The most distinctive feature of this site is a lone acidic residue, an aspartate, in a loop lined with methionines. A binder therefore faces two demands at once: answer one negative charge, and cover a greasy, flexible surface around it.

The target is a ComF family protein from *Weissella*, and the binder is a 64-residue minibinder made of helices. Everything here, structures and changes in binding alike, is computed; nothing has been measured.

Target sequence: MKCEACQNDFFKNWDLTTFIFNQIKYDSVICFECQEQFIKIGPNYCFGCGKYQTMSDMCIDCMSWMRKGQTLLQNRALYRYSQMMKWFFREYKFKGGYHLRTIFLGELETLIEAERMIVIIPIAANKLKQRGFNQTKGLLQDQTHGSNLLRCKQSFQTTQSQKSREQRIHTPQWFELNVDRSEVKGQMITLIDDIYTTGRTLYHAADCLYVAGAKNVNSITLVR

Starting binder sequence: SKMERVKRMLRRLVKVFGKEEIKEFLKNPEKMKGPLSKFFKVISKHEKVSLKKLWKERRKILKE

Computed backbone of the complex, before any changes:
Amino acid sequence: MKCEACQNDFFKNWDLTTFIFNQIKYDSVICFECQEQFIKIGPNYCFGCGKYQTMSDMCIDCMSWMRKGQTLLQNRALYRYSQMMKWFFREYKFKGGYHLRTIFLGELETLIEAERMIVIIPIAANKLKQRGFNQTKGLLQDQTHGSNLLRCKQSFQTTQSQKSREQRIHTPQWFELNVDRSEVKGQMITLIDDIYTTGRTLYHAADCLYVAGAKNVNSITLVR
Amino acid sequence: SKMERVKRMLRRLVKVFGKEEIKEFLKNPEKMKGPLSKFFKVISKHEKVSLKKLWKERRKILKE
């Protein structure tokens, strides 16, 4: 077998590894050495966004979200944005490497709390056409997981006929409900996305759900 | 240490909210509703925090 990251030969000895460690393993498309280049976020992270920290506390950016009136997301993330993760996203999201999703299958699910409704951040229709799949949904072992509560607004799928002046004066809200408000009211919701960068996507989604009457919204991402 | 994390977070809160807003909250936290009340609710899930102790030590922490 050739490692898709480093191109070196490696052995898939599933029968021996499964027997010895008594573990559930997915098909590996990269060697062990490349797998180890992904950097997990340790026990010290920001309480608001989940980013790596030398101490567990709250970062300035998350305090700024709260000052702006946002209810803190309390995002949890699994991995830091390493060079290996940059390679993964390039191949997975932009080069049609859907099979690479097996590297992370089941990991996001370890952060899902019972008794919470799961909402996967939707992909815009034009990006779905270009990419062929929802990149966040692809990371889930059970792709039927999650409710279709949100969709992207048409205004964020706009052609150049949408004037920049018009966009500047309109609300920046990216999402709208895909269901009646009664399905959201009072719910405890976990949003799932692939990466937390600034939090804008997740806060827009959370705001949409809070306006609809959600009781609590938190989030989970593969990367922060 | 737990106190060091709280002090670090308070210094960051001063950068975001300003010293006077922090002092007003710590003086009478039960009467204040808003982002700072929500912030300390989140922190209490992770750390044991005494708001009364923070008020008593505010001069050192806020550099008054």

The aspartate is the target's D57. Around it lie the target's F47, M55 and M58, then a helix carrying I60, M63, M66 and R67. The binder covers this patch mainly with its helices 1 and 3. Its R8 and R12 both form salt bridges with D57, while F39 sits against M58, M63 and M66. This starting design is the first template.

## R8→K, K15→T and F17→Y

What happens when three helix 1 residues change together: R8, which pairs with D57; K15, which grazes I60; and F17, which lies against the target's R67? Predicted affinity falls, and the template stays. The variant has no reliably predicted pose, so its new contacts can't be read. Lysine keeps the positive charge and tyrosine keeps the ring, but the three mutations can't be separated here.

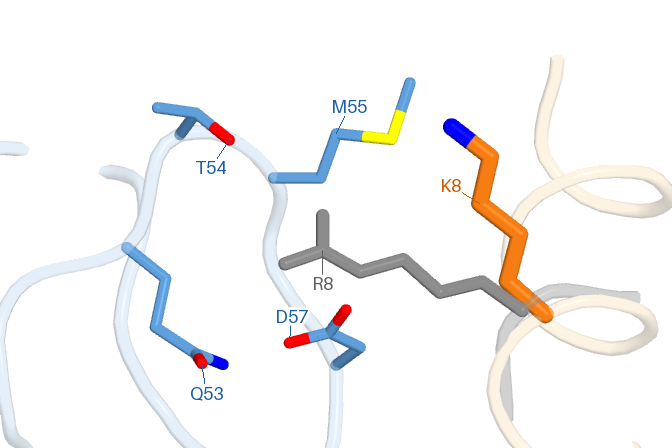
R8→K in orange over the old side chain in gray, laid onto the earlier design's pose, with the target's Q53, T54, M55 and D57 in blue. Dashes in these pictures mark polar contacts in a single prediction; the discussion ignores those that don't recur across predictions.

## R12→N and M32→Q

Can the binder do without one of its two arginines at D57? This variant shortens R12 to asparagine and also changes M32, a loop residue with no steady target contact. The pair is strongly favored by the calculation and becomes the new template. Yet the contacts show a loss: R12's salt bridge with D57 and its hydrogen bond to the backbone of M58 both disappear, leaving N12 against I60 and M63. R8 still answers the charge, but the contacts alone don't explain the gain, and the two mutations share it.

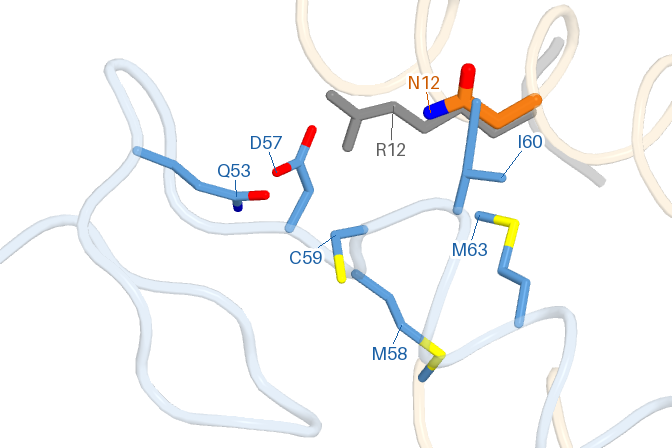
R12→N beside the target's Q53, D57, M58, C59, I60 and M63.

## R5→K, P35→D and H46→M

How do three separate contact points respond to new chemistry? In the template, R5 rests on M55, P35 on R67 and H46 on F47. With all three replaced, the variant is expected to bind much more weakly, so the template is kept. An aspartate near R67 might look attractive on charge alone, but no dependable pose emerges to show whether the two meet. Blame can't be divided among the three.

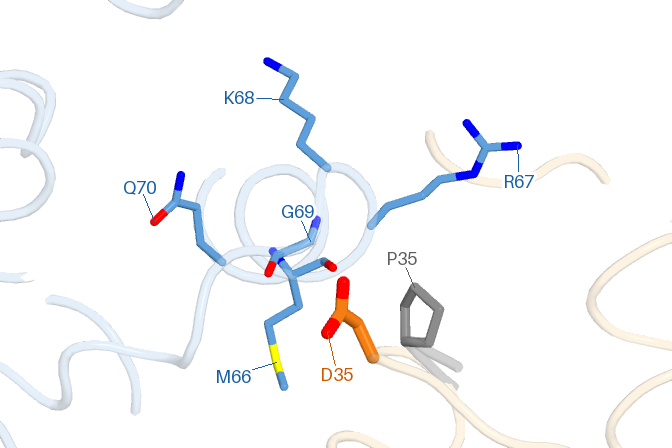
P35→D, laid onto the earlier design's pose, near the target's M66, R67, K68, G69 and Q70.

## K53→E

Does a charge reversal matter on helix 4, away from the interface? The calculation disfavors this single mutation, and the template is unchanged. Neither K53 nor E53 has a steady target contact, and the only shift is that L13 now reaches M63. Nothing at the interface accounts for the drop.

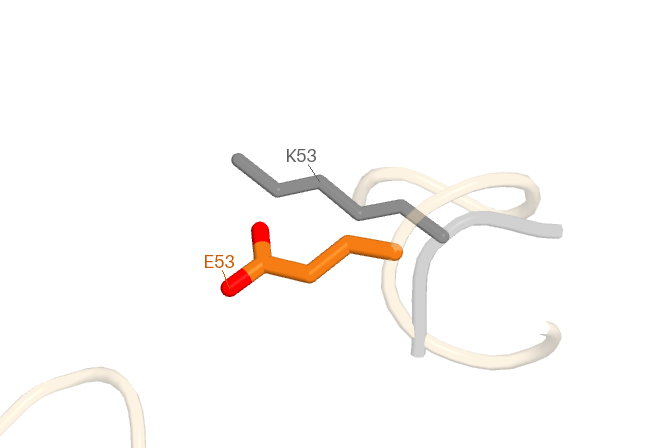
K53→E on helix 4, with no target residue close enough to be drawn.

## E4→M

What suits the start of helix 1, where E4 only grazes the target's M55? Replacing the acid with methionine is predicted to strengthen binding, and the variant becomes the template. M4 now sits firmly against M55. The likely reason is simple: a nonpolar side chain suits a methionine neighbor better than a charged one does.

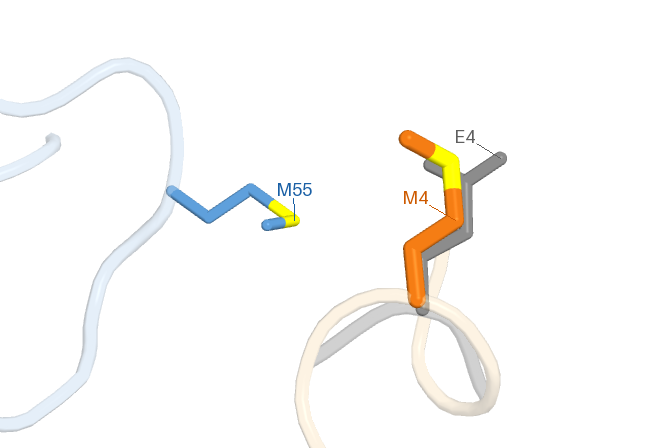
E4→M facing the target's M55.

## S50→P

Can a loop residue that never meets the target still influence binding? With S50→P, predicted affinity rises, and the template moves forward again. Position 50 has no steady contact before or after. Elsewhere, R5 extends to S56 and D57 and R8 gains a hydrogen bond to T54, while V42 loses L72. Proline restricts the backbone, so it may steady the loop, though the contacts can't confirm that.

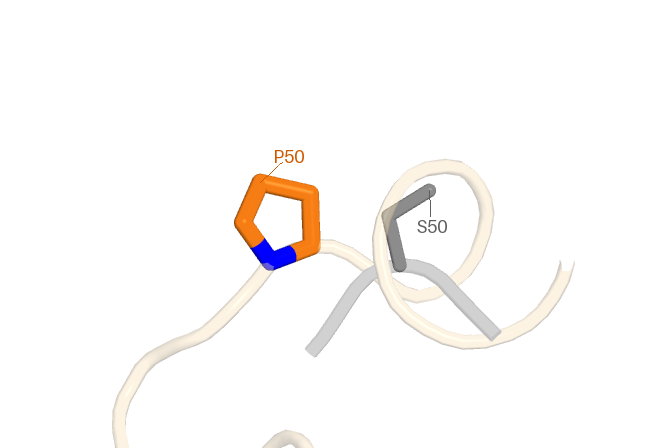
S50→P in its loop, with the old binder laid onto the new pose and no target residue close enough to be drawn.

## R5→Q and H46→S

Do smaller or neutral side chains serve at R5, which lies along M55, S56 and D57, and at H46, which covers F47? Together these mutations are predicted to weaken binding severely, and the template holds. Q5 stays on M55 and gains a hydrogen bond to the backbone of S56, but leaves D57. S46 still touches F47, while M9 lets go of F47, M58 and M63. Losing a positive charge near D57 may contribute, but the pair can't be split.

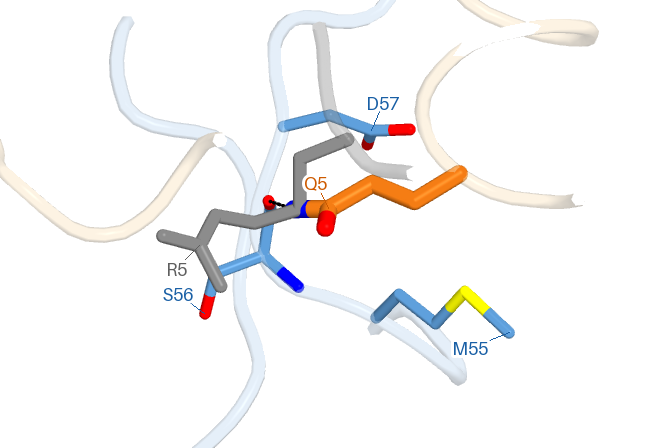
R5→Q with the target's M55, S56 and D57.

## H46→V

What does position 46 do when it changes alone? Valine there is strongly disfavored by the calculation, so H46 remains in the template. The listed contact is the same in both designs: each residue sits against F47. One inference is that an aromatic ring suits F47 better than a small aliphatic side chain, but the contact list itself doesn't explain so large a fall.

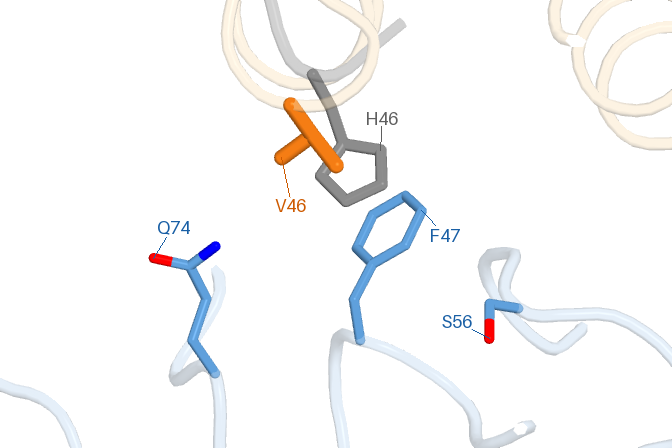
H46→V near the target's F47, S56 and Q74.

## R8→K, I43→F and H46→D

Could a lysine at D57 be combined with a new ring and a new acid over F47? In the template, R8 reaches T54, M55 and D57, while I43 and H46 both lie on F47. Predicted affinity falls steeply with the three mutations, and the template survives. With no trustworthy pose, the new contacts are unknown. The H46 change may weigh heavily, since valine alone fares badly there, but this variant doesn't isolate it.

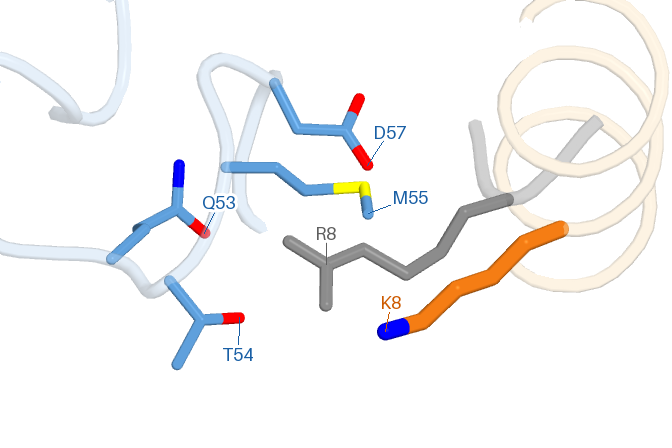
R8→K with the target's Q53, T54, M55 and D57.

## M4→E and N12→R

What if positions 4 and 12 both return to their starting residues? The double reversal is expected to reduce affinity, and the template stays put. E4 has no steady hold on M55. R12 recovers its salt bridge with D57 and its hydrogen bond to the backbone of M58, yet R5 loses D57 and R8 loses T54. One possible reading is that the arginines crowd one another around a single acid.

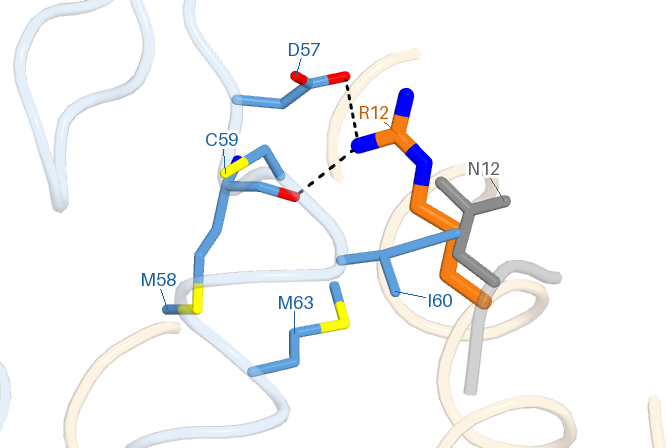
N12→R with the target's D57, M58, C59, I60 and M63.

## F17→E and E21→Y

Can the two partners of the target's R67 trade character? F17 lies against R67, and E21, on helix 2, forms a salt bridge with it. This variant puts the acid at 17 and an aromatic at 21. It is predicted to bind far more weakly, so the template is retained. The pose is too uncertain to show whether E17 ever meets R67, and the two mutations remain entangled.

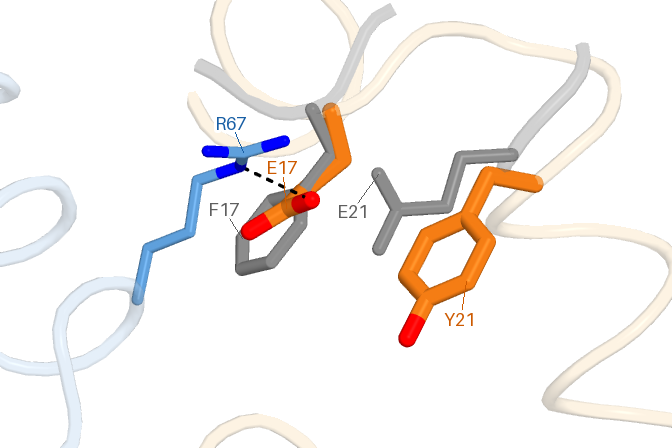
F17→E and E21→Y around the target's R67.

## R5→M, M9→F and K15→Q

Would a less charged, greasier helix 1 suit the methionine-rich surface? R5 touches M55, S56 and D57; M9 reaches F47, D57, M58 and M63; K15 lies on I60. The calculation strongly disfavors changing all three, and the template is untouched. No confident placement results. The loss of R5's charge near D57 is a plausible factor, but not an isolated one.

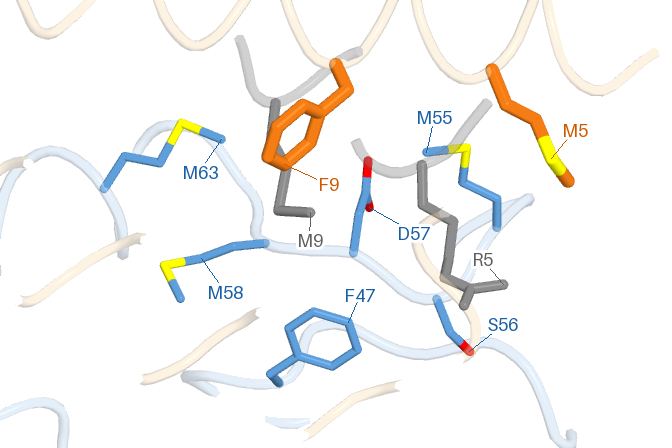
R5→M and M9→F with the target's F47, M55, S56, D57, M58 and M63.

## L13→A, K53→E and R58→Q

Does trimming L13, which only brushes M63, combine well with two helix 4 mutations away from the target? This trio is predicted to strengthen binding and becomes the template. A13 still only brushes M63, and positions 53 and 58 have no steady contact. V16 gains I60, while K15 loses I60 and I43 loses F47. These mixed shifts don't explain the gain. K53→E, disfavored alone on an earlier template, is carried forward here only in company.

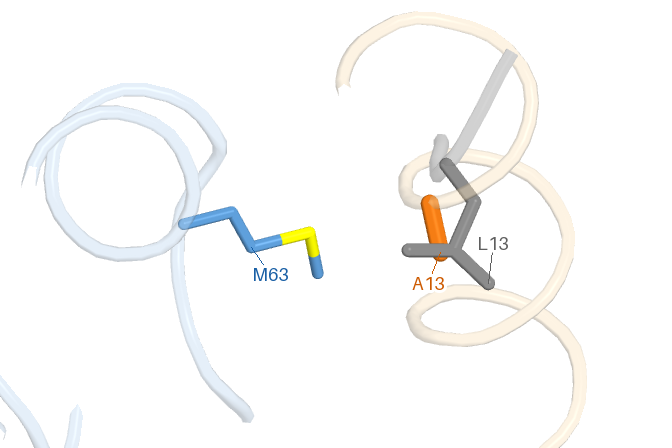
L13→A beside the target's M63.

## R8→K

Is arginine essential opposite D57, or is any positive charge enough? Tested alone, lysine leaves predicted affinity essentially unchanged, so the template keeps R8. K8 retains the salt bridge with D57 but gives up the hydrogen bond to T54 and the contact with M55. The preserved charge probably explains why so little changes.

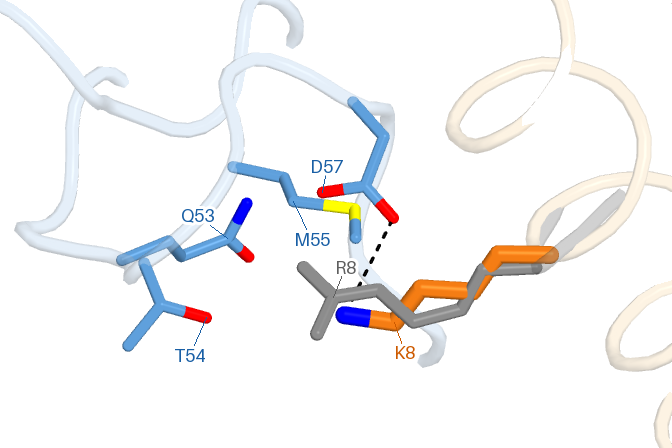
R8→K with the target's Q53, T54, M55 and D57.

## R5→K and N12→W

Can a large aromatic at position 12 cover more of the target while lysine replaces R5? The pair is disfavored by the calculation, and the template remains. W12 does spread over M58, C59, I60 and M63, where N12 meets only I60 and M63. K5 keeps M55 and S56 but loses D57. More contact at position 12 doesn't translate into a better prediction.

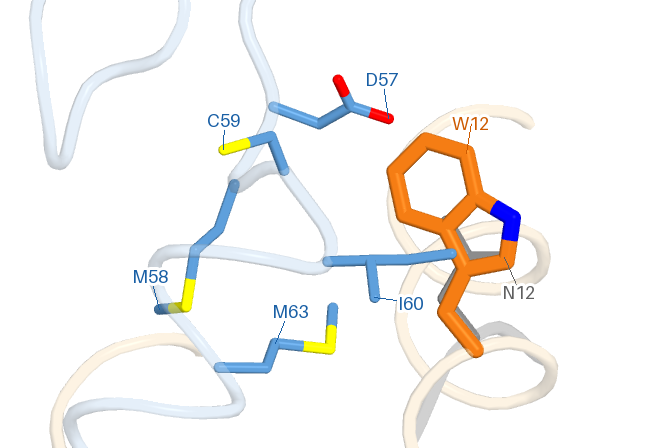
N12→W with the target's D57, M58, C59, I60 and M63.

## V16→N

What does a polar side chain do in the middle of helix 1, where V16 lies against I60, M63 and R67? Asparagine is predicted to weaken binding, so V16 stays. N16's side chain hydrogen-bonds to S64 and to the backbone of I60, and position 16's own backbone keeps its hydrogen bond to R67. The packing against I60 and R67 goes, however. The new polar contacts probably don't repay the lost nonpolar cover.

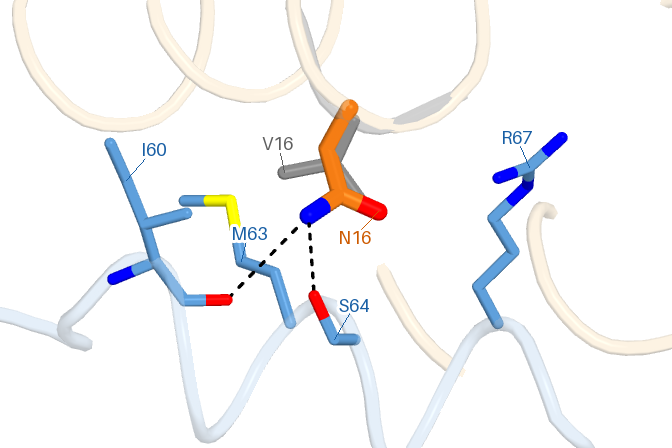
V16→N with the target's I60, M63, S64 and R67.

## R8→N, M9→R and N12→T

Can the positive charge move from position 8 to position 9, with threonine at 12? Predicted affinity drops sharply, and the template stands. R9 does form a salt bridge with D57 and hydrogen-bonds to the backbone of S56, while T12 keeps I60 and M63. But N8 only grazes M55 and D57, and R5 loses both of those residues. A charge at 9 doesn't appear to replace the original arrangement, though three mutations share the result.

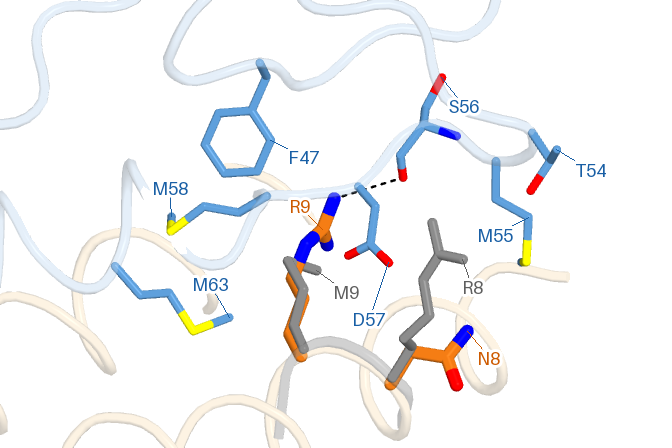
R8→N and M9→R with the target's F47, T54, M55, S56, D57, M58 and M63.

## The design that remains

The best design overall is the L13→A, K53→E and R58→Q variant, which also carries E4→M, R12→N, M32→Q and S50→P. Its predicted affinity is far above that of the starting design.

Final binder sequence: SKMMRVKRMLRNAVKVFGKEEIKEFLKNPEKQKGPLSKFFKVISKHEKVPLKELWKEQRKILKE

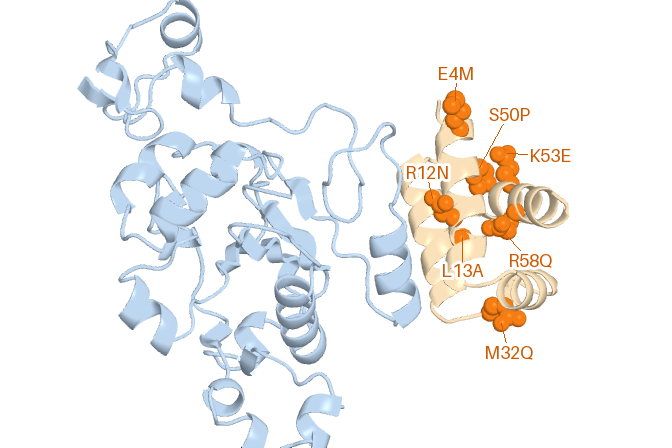
The whole final complex, with the target in pale blue, the binder in pale orange and the side chains that differ from the start as orange spheres.

## What this target wants from a binder

The predictions favor a positive charge at position 8 to pair with the target's D57; arginine and lysine score alike when swapped alone. They also favor arginine at 5, beside M55, S56 and D57, although each replacement there came with other mutations.

Around that charge, the site favors nonpolar cover. Methionine at 4 suits M55, and valine at 16 outperforms asparagine against I60, M63 and R67. Methionine at 9 spans F47, D57, M58 and M63, and phenylalanine at 17 meets R67; their replacements fared worse, but only in combinations. F39 and V42 add nonpolar contact from helix 3 and were never varied.

Histidine at 46, over F47, is worth keeping: valine alone brings a large predicted loss. At 12, compact asparagine is the favored choice so far, with arginine, tryptophan and threonine all tested in company.

What to avoid, on these predictions, is an acid at 4, a polar residue at 16, or judging a mutation by its contact count. Positions 50 and 53 shift the prediction without touching the target, and the effect of K53→E may depend on what surrounds it.